# Mutating a minibinder against a tetratricopeptide repeat protein

The target is a tetratricopeptide repeat protein from Strongyloidea.

Target sequence: MENLEQLILDAGAAYSEGRYAEALECYEQAVVTKPDNAILFANYAAILLRLDRVEEALKNANHAITLDPKWAKGYYRRGEALRRLNDLLPAVVSLSEGVAVDPTNKIIVDALIDVSQEFFEEFPLERLENVGLDRNRFTLLTMVGQELATAGYNQGM

Starting binder sequence: SDKDKDKDKDKALAKLFKDVLIVAINKFEEEKATGKPDDKKYKKYFSVILQIIIFFKQKNMLHELSKDVLQRVKQIFKDVYNYFFLN

Here is the predicted structure of the unmutated complex.
């Protein structure tokens, strides 16, 4: 029986060389060896995502969060899986929870913004293809800016 | 009732979008502070900020954003105008 440290090293080597099925076999053993370790389940989910086994990845990311709800990476892996399933709003929720746990984690912060942008591209609250950065779209931005100033003034009263 | 469910959904979305808004504002301001902001990042952060502000406007919930947040958004609108249209 290989010890946990060796399983993780073998998985890492396999993963870095693109041998994801081999990395998965290592993690299948690792999670049996230490079934209360959130890190193992989060890494297992990451490997499953590389193998396009997204529903299984989501299940294992959820388990990692259950094992350690104060560890941001579990929420990140869940967000990745949800994003791949095109469940964009739940993905934003999961990534926002990860940022709340670790607001300095650039990977999770960037993912939150990316998925939020994807959500609004798919479900725009207004047709904003013309709200870009040309002159005509600046008129709309000015109107919204005036409403923001009015709202802030009235709130201060 | 269905109106109660819509109101609860709006409150949940407002809470989520307020959190996302703060993150996007922070990222925009960090990029501005580099002195050489990246066009793609500026557009990405701004697009998220704008969509969230439109949500609060459409739901008549702008008053739920703090004065600090509203002023930072106003400044970001000016920064975007200056960067893309006055350069």
């Amino acid at each position: 029986m290989e010890n946990l440290e060796q399983l993780i090293l073998d998985a890492g080597a396999a993963y870095s060389e693109g041998r994801y099925a081999e990395a998965l076999e290592c993690y299948e053993q690792a999670v049996v060896t230490k079934p209360d370790n959130a890190i193992l389940f989060a890494n297992y989910a990451a490997i499953l995502l590389r193998l396009d086994r997204v529903e299984e990845a989501l299940k294992n990311a959820n388990h990692a969060i259950t094992l350690d709800p104060k560890w941001a990476k579990g929420y990140y892996r869940r967000g990745e899986a949800l994003r791949r399933l095109n469940d964009l709003l739940p993905a934003v929720v999961s990534l926002s929870e990860g940022v709340a746990v670790d607001p300095t984690n650039k990977i999770i912060v960037d993912a939150l913004i990316d998925v939020s942008q994807e959500f609004f591209e798919e479900f725009p609250l207004e047709r904003l293809e013309n709200v870009g950065l040309d002159r005509n779209r600046f008129t709309l931005l000015t109107m919204v800016g005036q409403e923001l100033a009015t709202a802030g003034y009235n709130q201060g009263m | 009732s269905d109106k109660d469910k819509d109101k609860d959904k709006d409150k949940a979305l407002a809470k989520l979008f307020k959190d996302v808004l703060i993150v996007a504002i922070n990222k925009f301001e960090e990029e501005k502070a580099t002195g050489k902001p990246d066009d793609k990042k500026y557009k990405k952060y701004f697009s998220v900020i704008l969509q969230i502000i439109i949500f609060f406007k459409q739901k008549n919930m702008l008053h739920e954003l703090s004065k600090d947040v509203l002023q930072r958004v106003k400044q970001i609108f000016k920064d975007v105008y200056n960067y893309f249209f006055l350069n």

Structures and outcomes here are computed rather than measured, with binding judged from predicted complexes.

## 1. F17→I + F77→Y

According to the prediction, F17→I + F77→Y makes the binder much worse at holding the target. In the starting design, F17 in helix 1 rests against target F120, while F77 in helix 3 lies across target V144, G145 and L148. The mutant has no reliable predicted placement. Losing a ring or adding a hydroxyl to a nonpolar patch could each be costly, but this design cannot separate them. The starting design is kept.

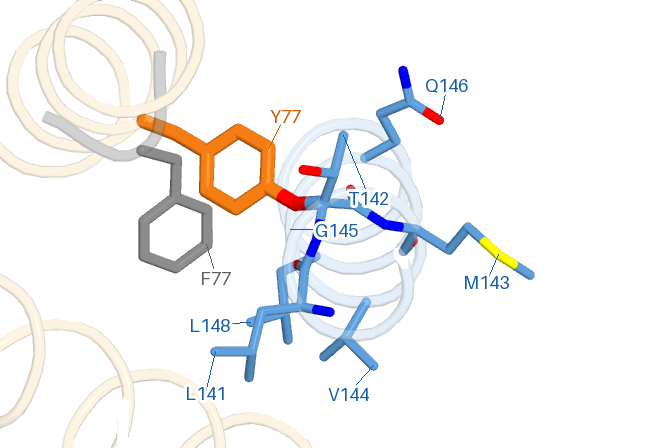
F77→Y near target V144, G145 and L148, with the old side chain gray, the new one orange and target residues blue. Only one of the repeated predictions is pictured each time, with dashes for its possible hydrogen bonds; the text counts only contacts that most of the models share.

## 2. I52→F + K57→D

If I52→F + K57→D is introduced, the computed verdict for binding is severe impairment. Both positions are in binder helix 2, where I52 touches target F120 and K57 forms a salt bridge with target E147. No trustworthy complex emerges for the mutant. Aspartate may repel the glutamate, and phenylalanine may be too bulky for the space isoleucine fills. Both mutations are dropped.

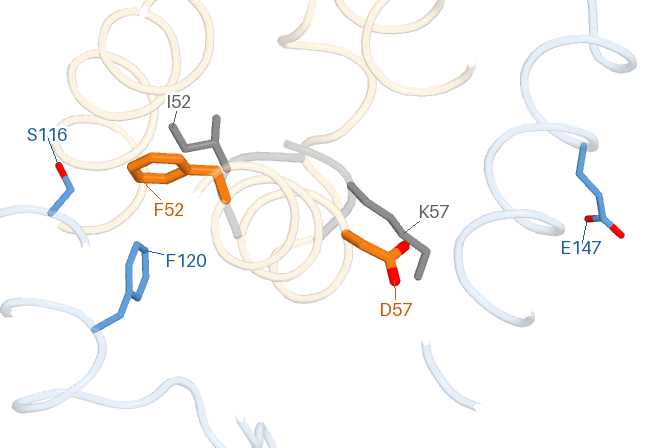
K57→D and I52→F with target S116, F120 and E147.

## 3. L16→I + K57→N

Modelling L16→I + K57→N suggests poorer binding to the target. In helix 1, L16 contacts target V92 and V93, whereas isoleucine, which branches closer to the backbone, reaches only V93. Binder N57 still touches target E147 but has no charge for a salt bridge. Either loss could explain the result, and the starting design remains the best design so far.

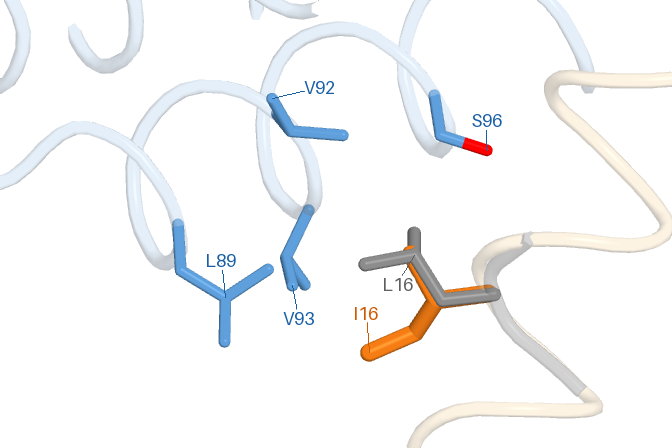
L16→I beside target L89, V92, V93 and S96.

## 4. K74→L

If K74→L is introduced into the binder, binding is predicted to weaken. The lysine, in helix 3, only grazes target A149, while leucine settles against target G145. These contacts do not explain the decline, though they show that a new nonpolar contact need not be a gain. Lysine stays.

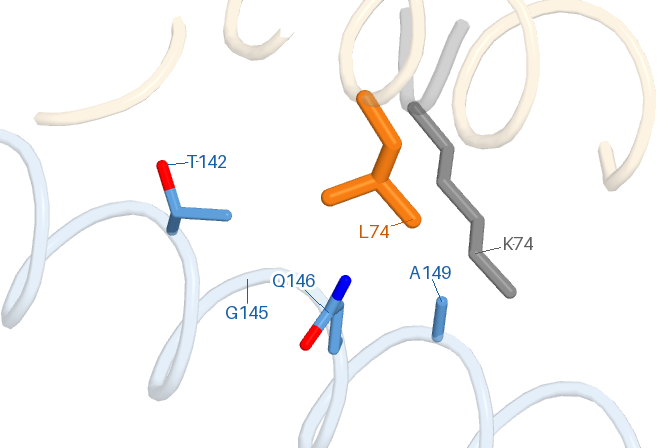
K74→L near target T142, G145, Q146 and A149.

## 5. L16→Q + L50→K

The prediction is that L16→Q + L50→K leaves the binder far less able to hold the target. Binder L16 lies against target V92 and V93, and L50 in helix 2 against target L141. The mutant cannot be placed with confidence. Polar and charged groups give up water reluctantly, so either new side chain may suit these greasy surfaces poorly. The pair is discarded.

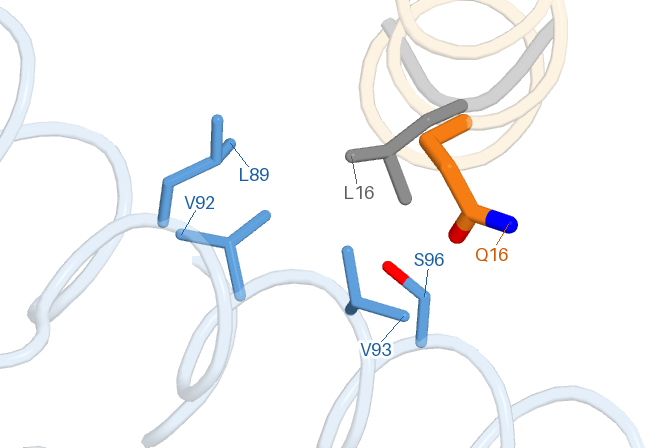
L16→Q beside target L89, V92, V93 and S96.

## 6. F46→Y + F55→Y

With F46→Y + F55→Y, the predicted verdict for binding is improvement. Both mutations add a hydroxyl to a ring in helix 2. Where F46 touches target L141, Y46 also reaches target F138 and T142, and hydrogen-bonds to the backbone of L141 and T142. Y55 keeps the existing contact with target L125.

The pose shifts as well. Binder F84 and F85 gain target F138 and T142 respectively, while binder K57, L62 and H63 lose contacts with target E147, A151 and Q155. The new hydrogen bonds may help, but neither tyrosine is tested alone. This becomes the best design so far.

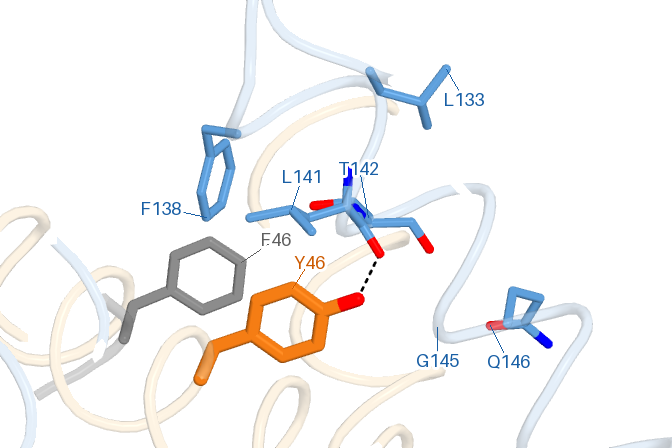
F46→Y among target residues including F138, L141 and T142.

## 7. H63→K + Y81→F

Calculations on H63→K + Y81→F suggest much poorer binding than for the best design so far. Binder position 63, in a loop, has no lasting target contact with either side chain. In helix 3, Y81 touches target T142, and F81 adds target F138. Elsewhere, binder I54 gains target E126, but binder L50, K74 and F85 lose target L141, A149 and T142 respectively. Those scattered losses may outweigh the gains. Neither mutation is kept.

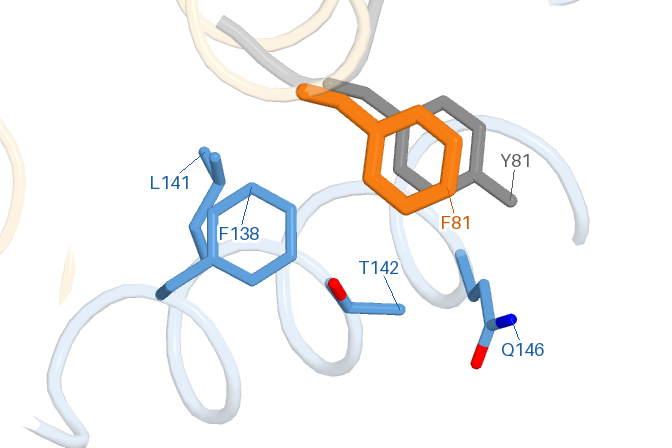
Y81→F near target F138, L141, T142 and Q146.

## 8. K44→E

If K44→E is introduced, binding is expected to weaken sharply. K44, in helix 2, lies along target I113 and Q117 and forms a salt bridge with target D114. With glutamate there, the prediction finds no convincing bound arrangement. The likely reason is that charge reversal turns attraction to the aspartate into repulsion. Lysine is retained.

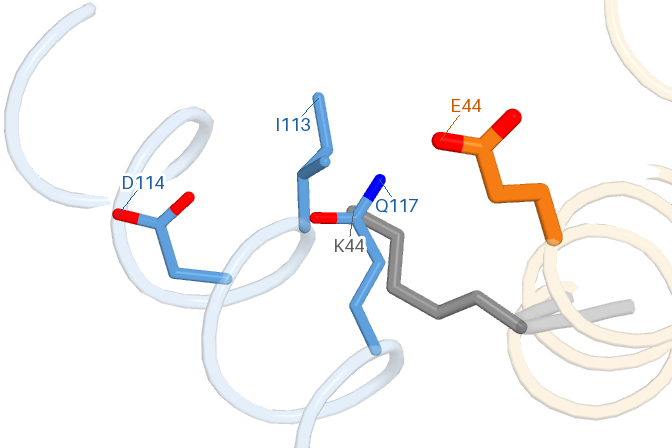
K44→E with target I113, D114 and Q117.

## 9. Y46→V + V48→Y

According to the prediction, Y46→V + V48→Y greatly loosens the binder's hold. In helix 2, Y46 contacts target F138, L141 and T142, and V48 sits against target S116 and Q117. The mutant's placement is uncertain. Valine cannot reproduce the tyrosine's side-chain hydrogen bonds, and a large ring at 48 may crowd the target helix. Both mutations are set aside.

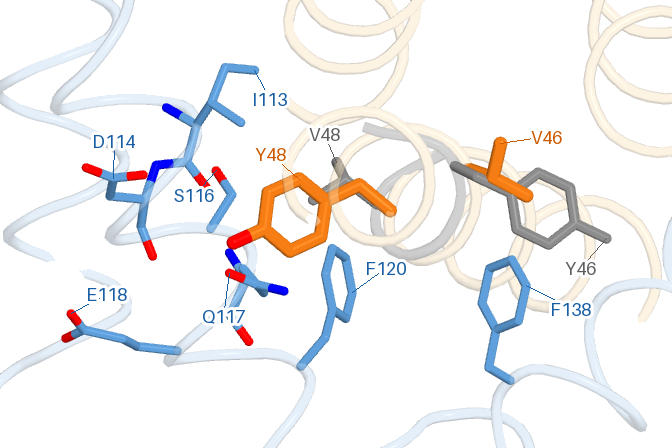
V48→Y and Y46→V, with the variant laid onto the earlier design's pose, near target S116, Q117, F120 and F138.

## 10. V23→L

For V23→L, the modelled verdict on binding is strong impairment. V23, in helix 1, nestles against target L112 and I113, whereas leucine contacts target V99 instead. Binder K27 picks up target I113, and binder F85 loses target T142. Both side chains are nonpolar, so size and shape probably matter: the longer one seems not to fit where valine does. Valine stays.

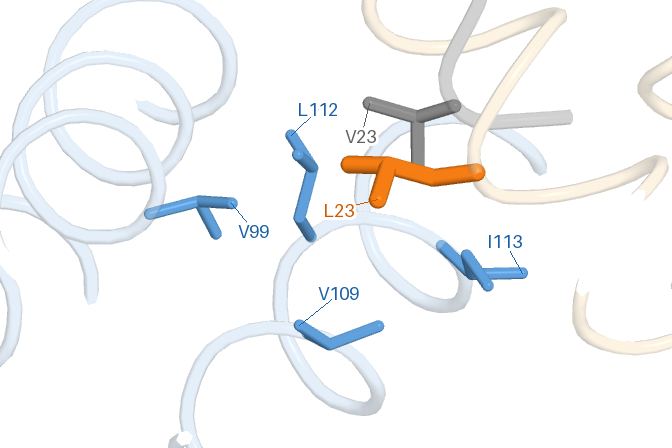
V23→L with target V99, V109, L112 and I113.

## 11. F17→Q

Modelling F17→Q points to far poorer binding. In the best design so far, F17 in helix 1 forms an aromatic cluster with target F119 and F120. The glutamine mutant yields no dependable complex, probably because a flexible polar amide is a poor substitute for a broad nonpolar ring. That reading also fits design 1, which loses the same ring. The mutation is dropped.

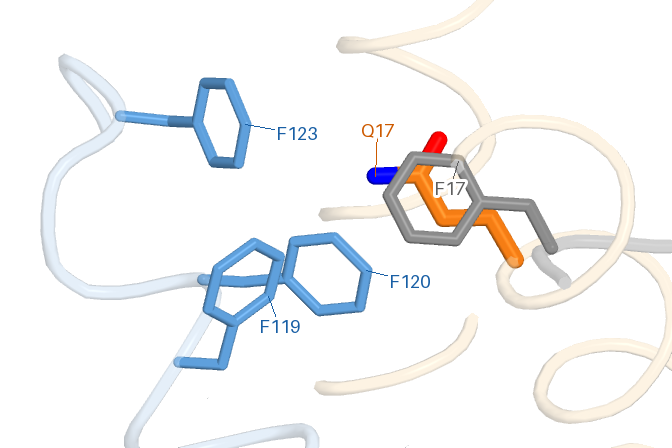
F17→Q beside target F119, F120 and F123.

## 12. F17→Q + K78→E

If F17→Q + K78→E is introduced, predicted binding falls steeply. The binder again loses the ring facing target F119 and F120, and again cannot be positioned reliably. K78, in helix 3, has no persistent target contact beforehand. Since F17→Q is very damaging alone, we learn only that K78→E does not rescue it. Neither is carried forward.

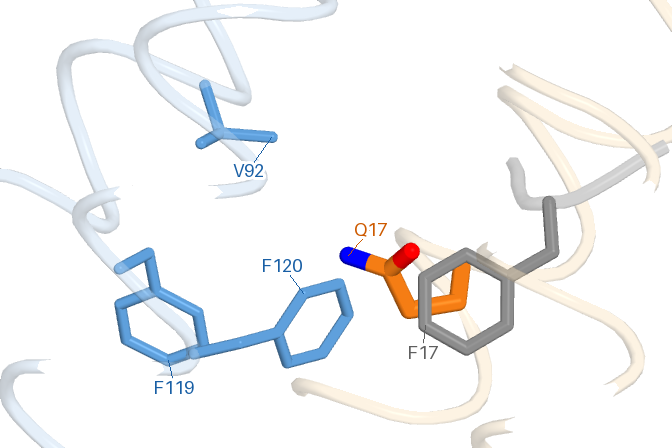
F17→Q with target V92, F119 and F120.

## 13. E31→L + Q75→G

By the prediction, E31→L + Q75→G makes the binder better at holding the target. Neither position 31 in helix 1 nor position 75 in helix 3 touches the target consistently, before or after. The pose shifts, however. Binder Q51 gains a hydrogen bond to the backbone of target E126, and binder I54 comes against that same residue. Binder Y46 loses its contact with target L141 and its hydrogen bonds to the target backbone.

The benefit appears indirect, and the contacts do not reveal which mutation causes it. Both join the tyrosines from design 6 in the best design so far.

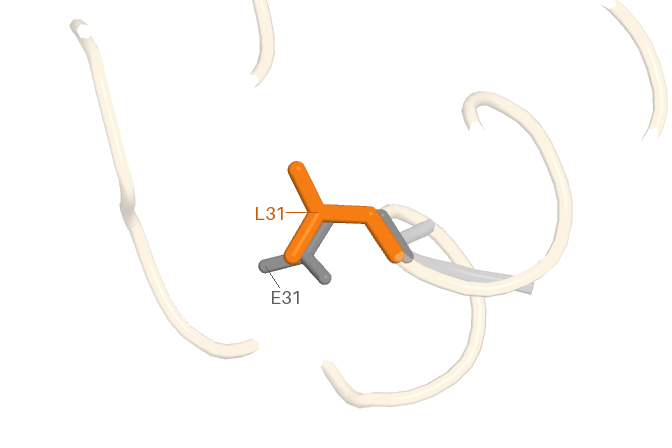
E31→L, with no target residue close enough to be drawn.

## 14. L50→S

If L50→S is introduced, the computed verdict for binding is improvement. In the current pose, L50 in helix 2 presses on target L128 and M143, while serine only brushes target L128 and L140. Meanwhile binder F17, I54 and F77 gain contacts with target F119, L140 and L141 respectively. A small side chain may let the surrounding surfaces settle together, which the long lysine of design 5 would not offer. S50 is added to the best design so far.

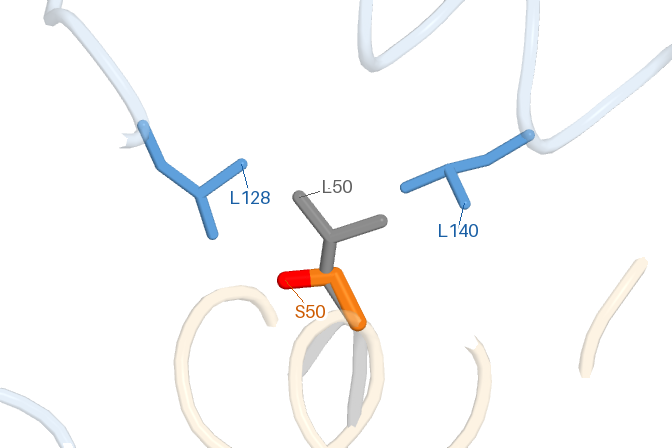
L50→S, with the old binder laid onto the new pose, near target L128 and L140.

## 15. K44→E

Recomputing K44→E on this updated binder suggests much poorer binding. K44 in helix 2 still pairs with target D114 and leans on target I113 and Q117, and the glutamate mutant again has no credible placement. Seeing this in two backgrounds strengthens the inference that a negative charge is unwelcome beside the target's aspartate. Lysine is kept.

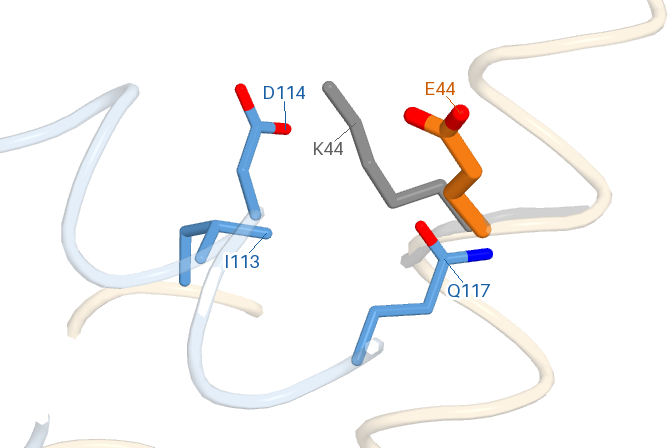
K44→E, with the variant laid onto the earlier design's pose, beside target I113, D114 and Q117.

## 16. V23→M

With V23→M in the binder, binding is predicted to weaken greatly. Like leucine, methionine at this helix 1 position trades target L112 and I113 for V99. The pose shifts, giving binder K27 and L62 contacts with target I113 and L148, and binder Y81 a hydrogen bond to target R135. In exchange, binder Q51, I54 and K57 lose their links to target E126, L140 and M143. Again, a longer side chain seems to fit poorly, and V23 remains.

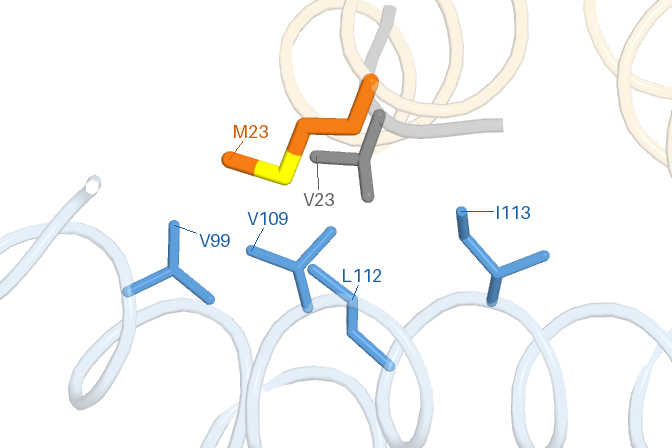
V23→M with target V99, V109, L112 and I113.

## 17. V20→M + L70→F

According to the prediction, V20→M + L70→F makes the binder far worse at holding the target. V20 in helix 1 touches target L112, and L70 in helix 3 fits against target V144, E147 and L148. The mutant's complex is too uncertain to interpret. Both mutations enlarge side chains already in contact, so crowding at either site is plausible. Both are rejected.

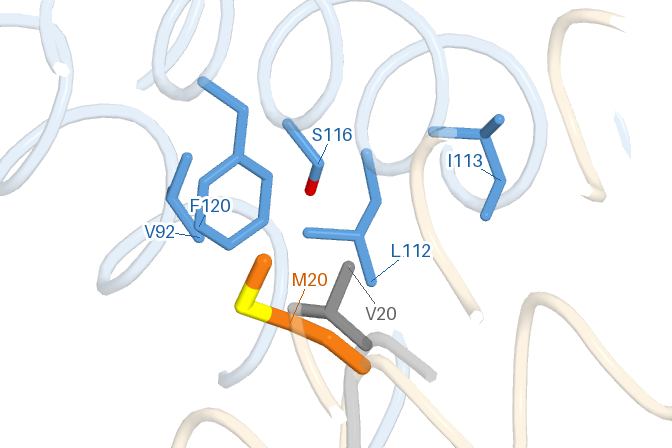
V20→M among target V92, L112, I113, S116 and F120.

## 18. K67→R + K74→A

For K67→R + K74→A, the predicted verdict on binding is severe impairment. Both lie in helix 3. K67 skims target L148 and Q155, and arginine adds only faint contacts with target A151 and G152. K74 rests on target L148, whereas alanine scarcely reaches target L141, V144 and L148. Binder Q58 gains a hydrogen bond to target E126. Losing the lysine at 74 may matter, as it does in design 4, but arginine could also contribute. Neither mutation is kept.

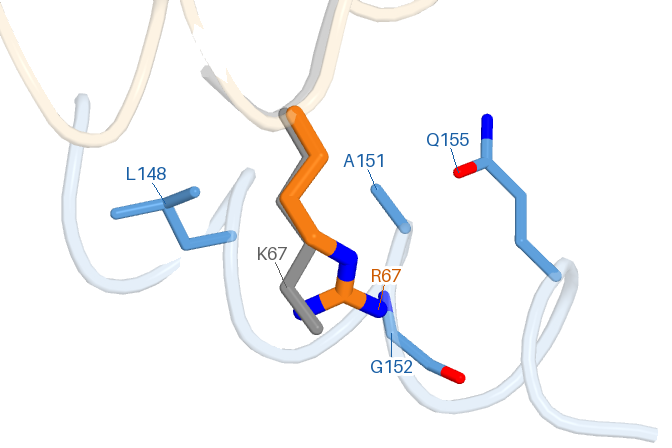
K67→R near target L148, A151, G152 and Q155.

## The best design overall

Design 14 is the best overall, carrying E31→L + F46→Y + L50→S + F55→Y + Q75→G. It is predicted to bind far better than the starting design, and its interface is modelled with confidence.

Final binder sequence: SDKDKDKDKDKALAKLFKDVLIVAINKFEELKATGKPDDKKYKKYYSVISQIIIYFKQKNMLHELSKDVLQRVKGIFKDVYNYFFLN

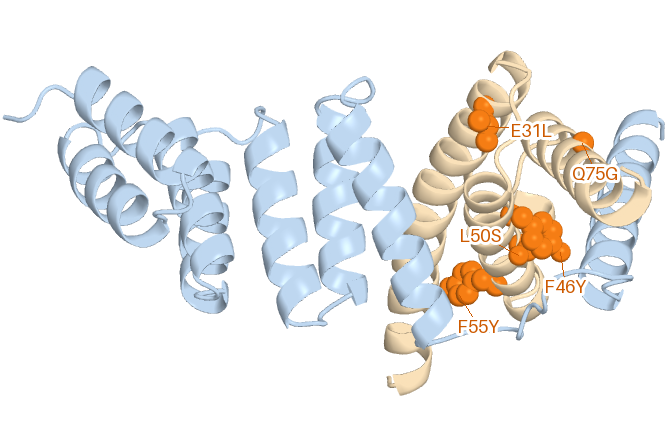
The whole final complex, with the target pale blue, the binder pale orange and side chains that differ from the start as orange spheres.

## What this target wants from a binder

The predictions favor a broad nonpolar interface supported by well-placed charges. In binder helix 1, single mutations argue for an aromatic F17 against target F119 and F120, and a compact V23 against target L112 and I113. Binder L13, L16 and V20 extend this surface, and K27 pairs with target D110.

In helix 2, they favor a positive K44 facing target D114, and a small serine over leucine at 50. Binder V48, I52, I54 and Y55 supply packing, while Q51 hydrogen-bonds to the target backbone at L125 and E126. In helix 3, L70, K74 and F77 cover the target's L140, L141, V144 and L148, and the rings of Y81 and F85 meet target L133. Most of these roles rest on modelled contacts rather than isolated mutations. The two tyrosine mutations help as a pair, as do L31 and G75, and the hydrogen bonds of Y46 do not persist.

The predictions argue against reversing the charge at binder position 44, removing the ring at 17, lengthening the side chain at 23 or swapping lysine for leucine at 74. Paired mutations also suggest caution about extra bulk at 20, 48, 52 and 70.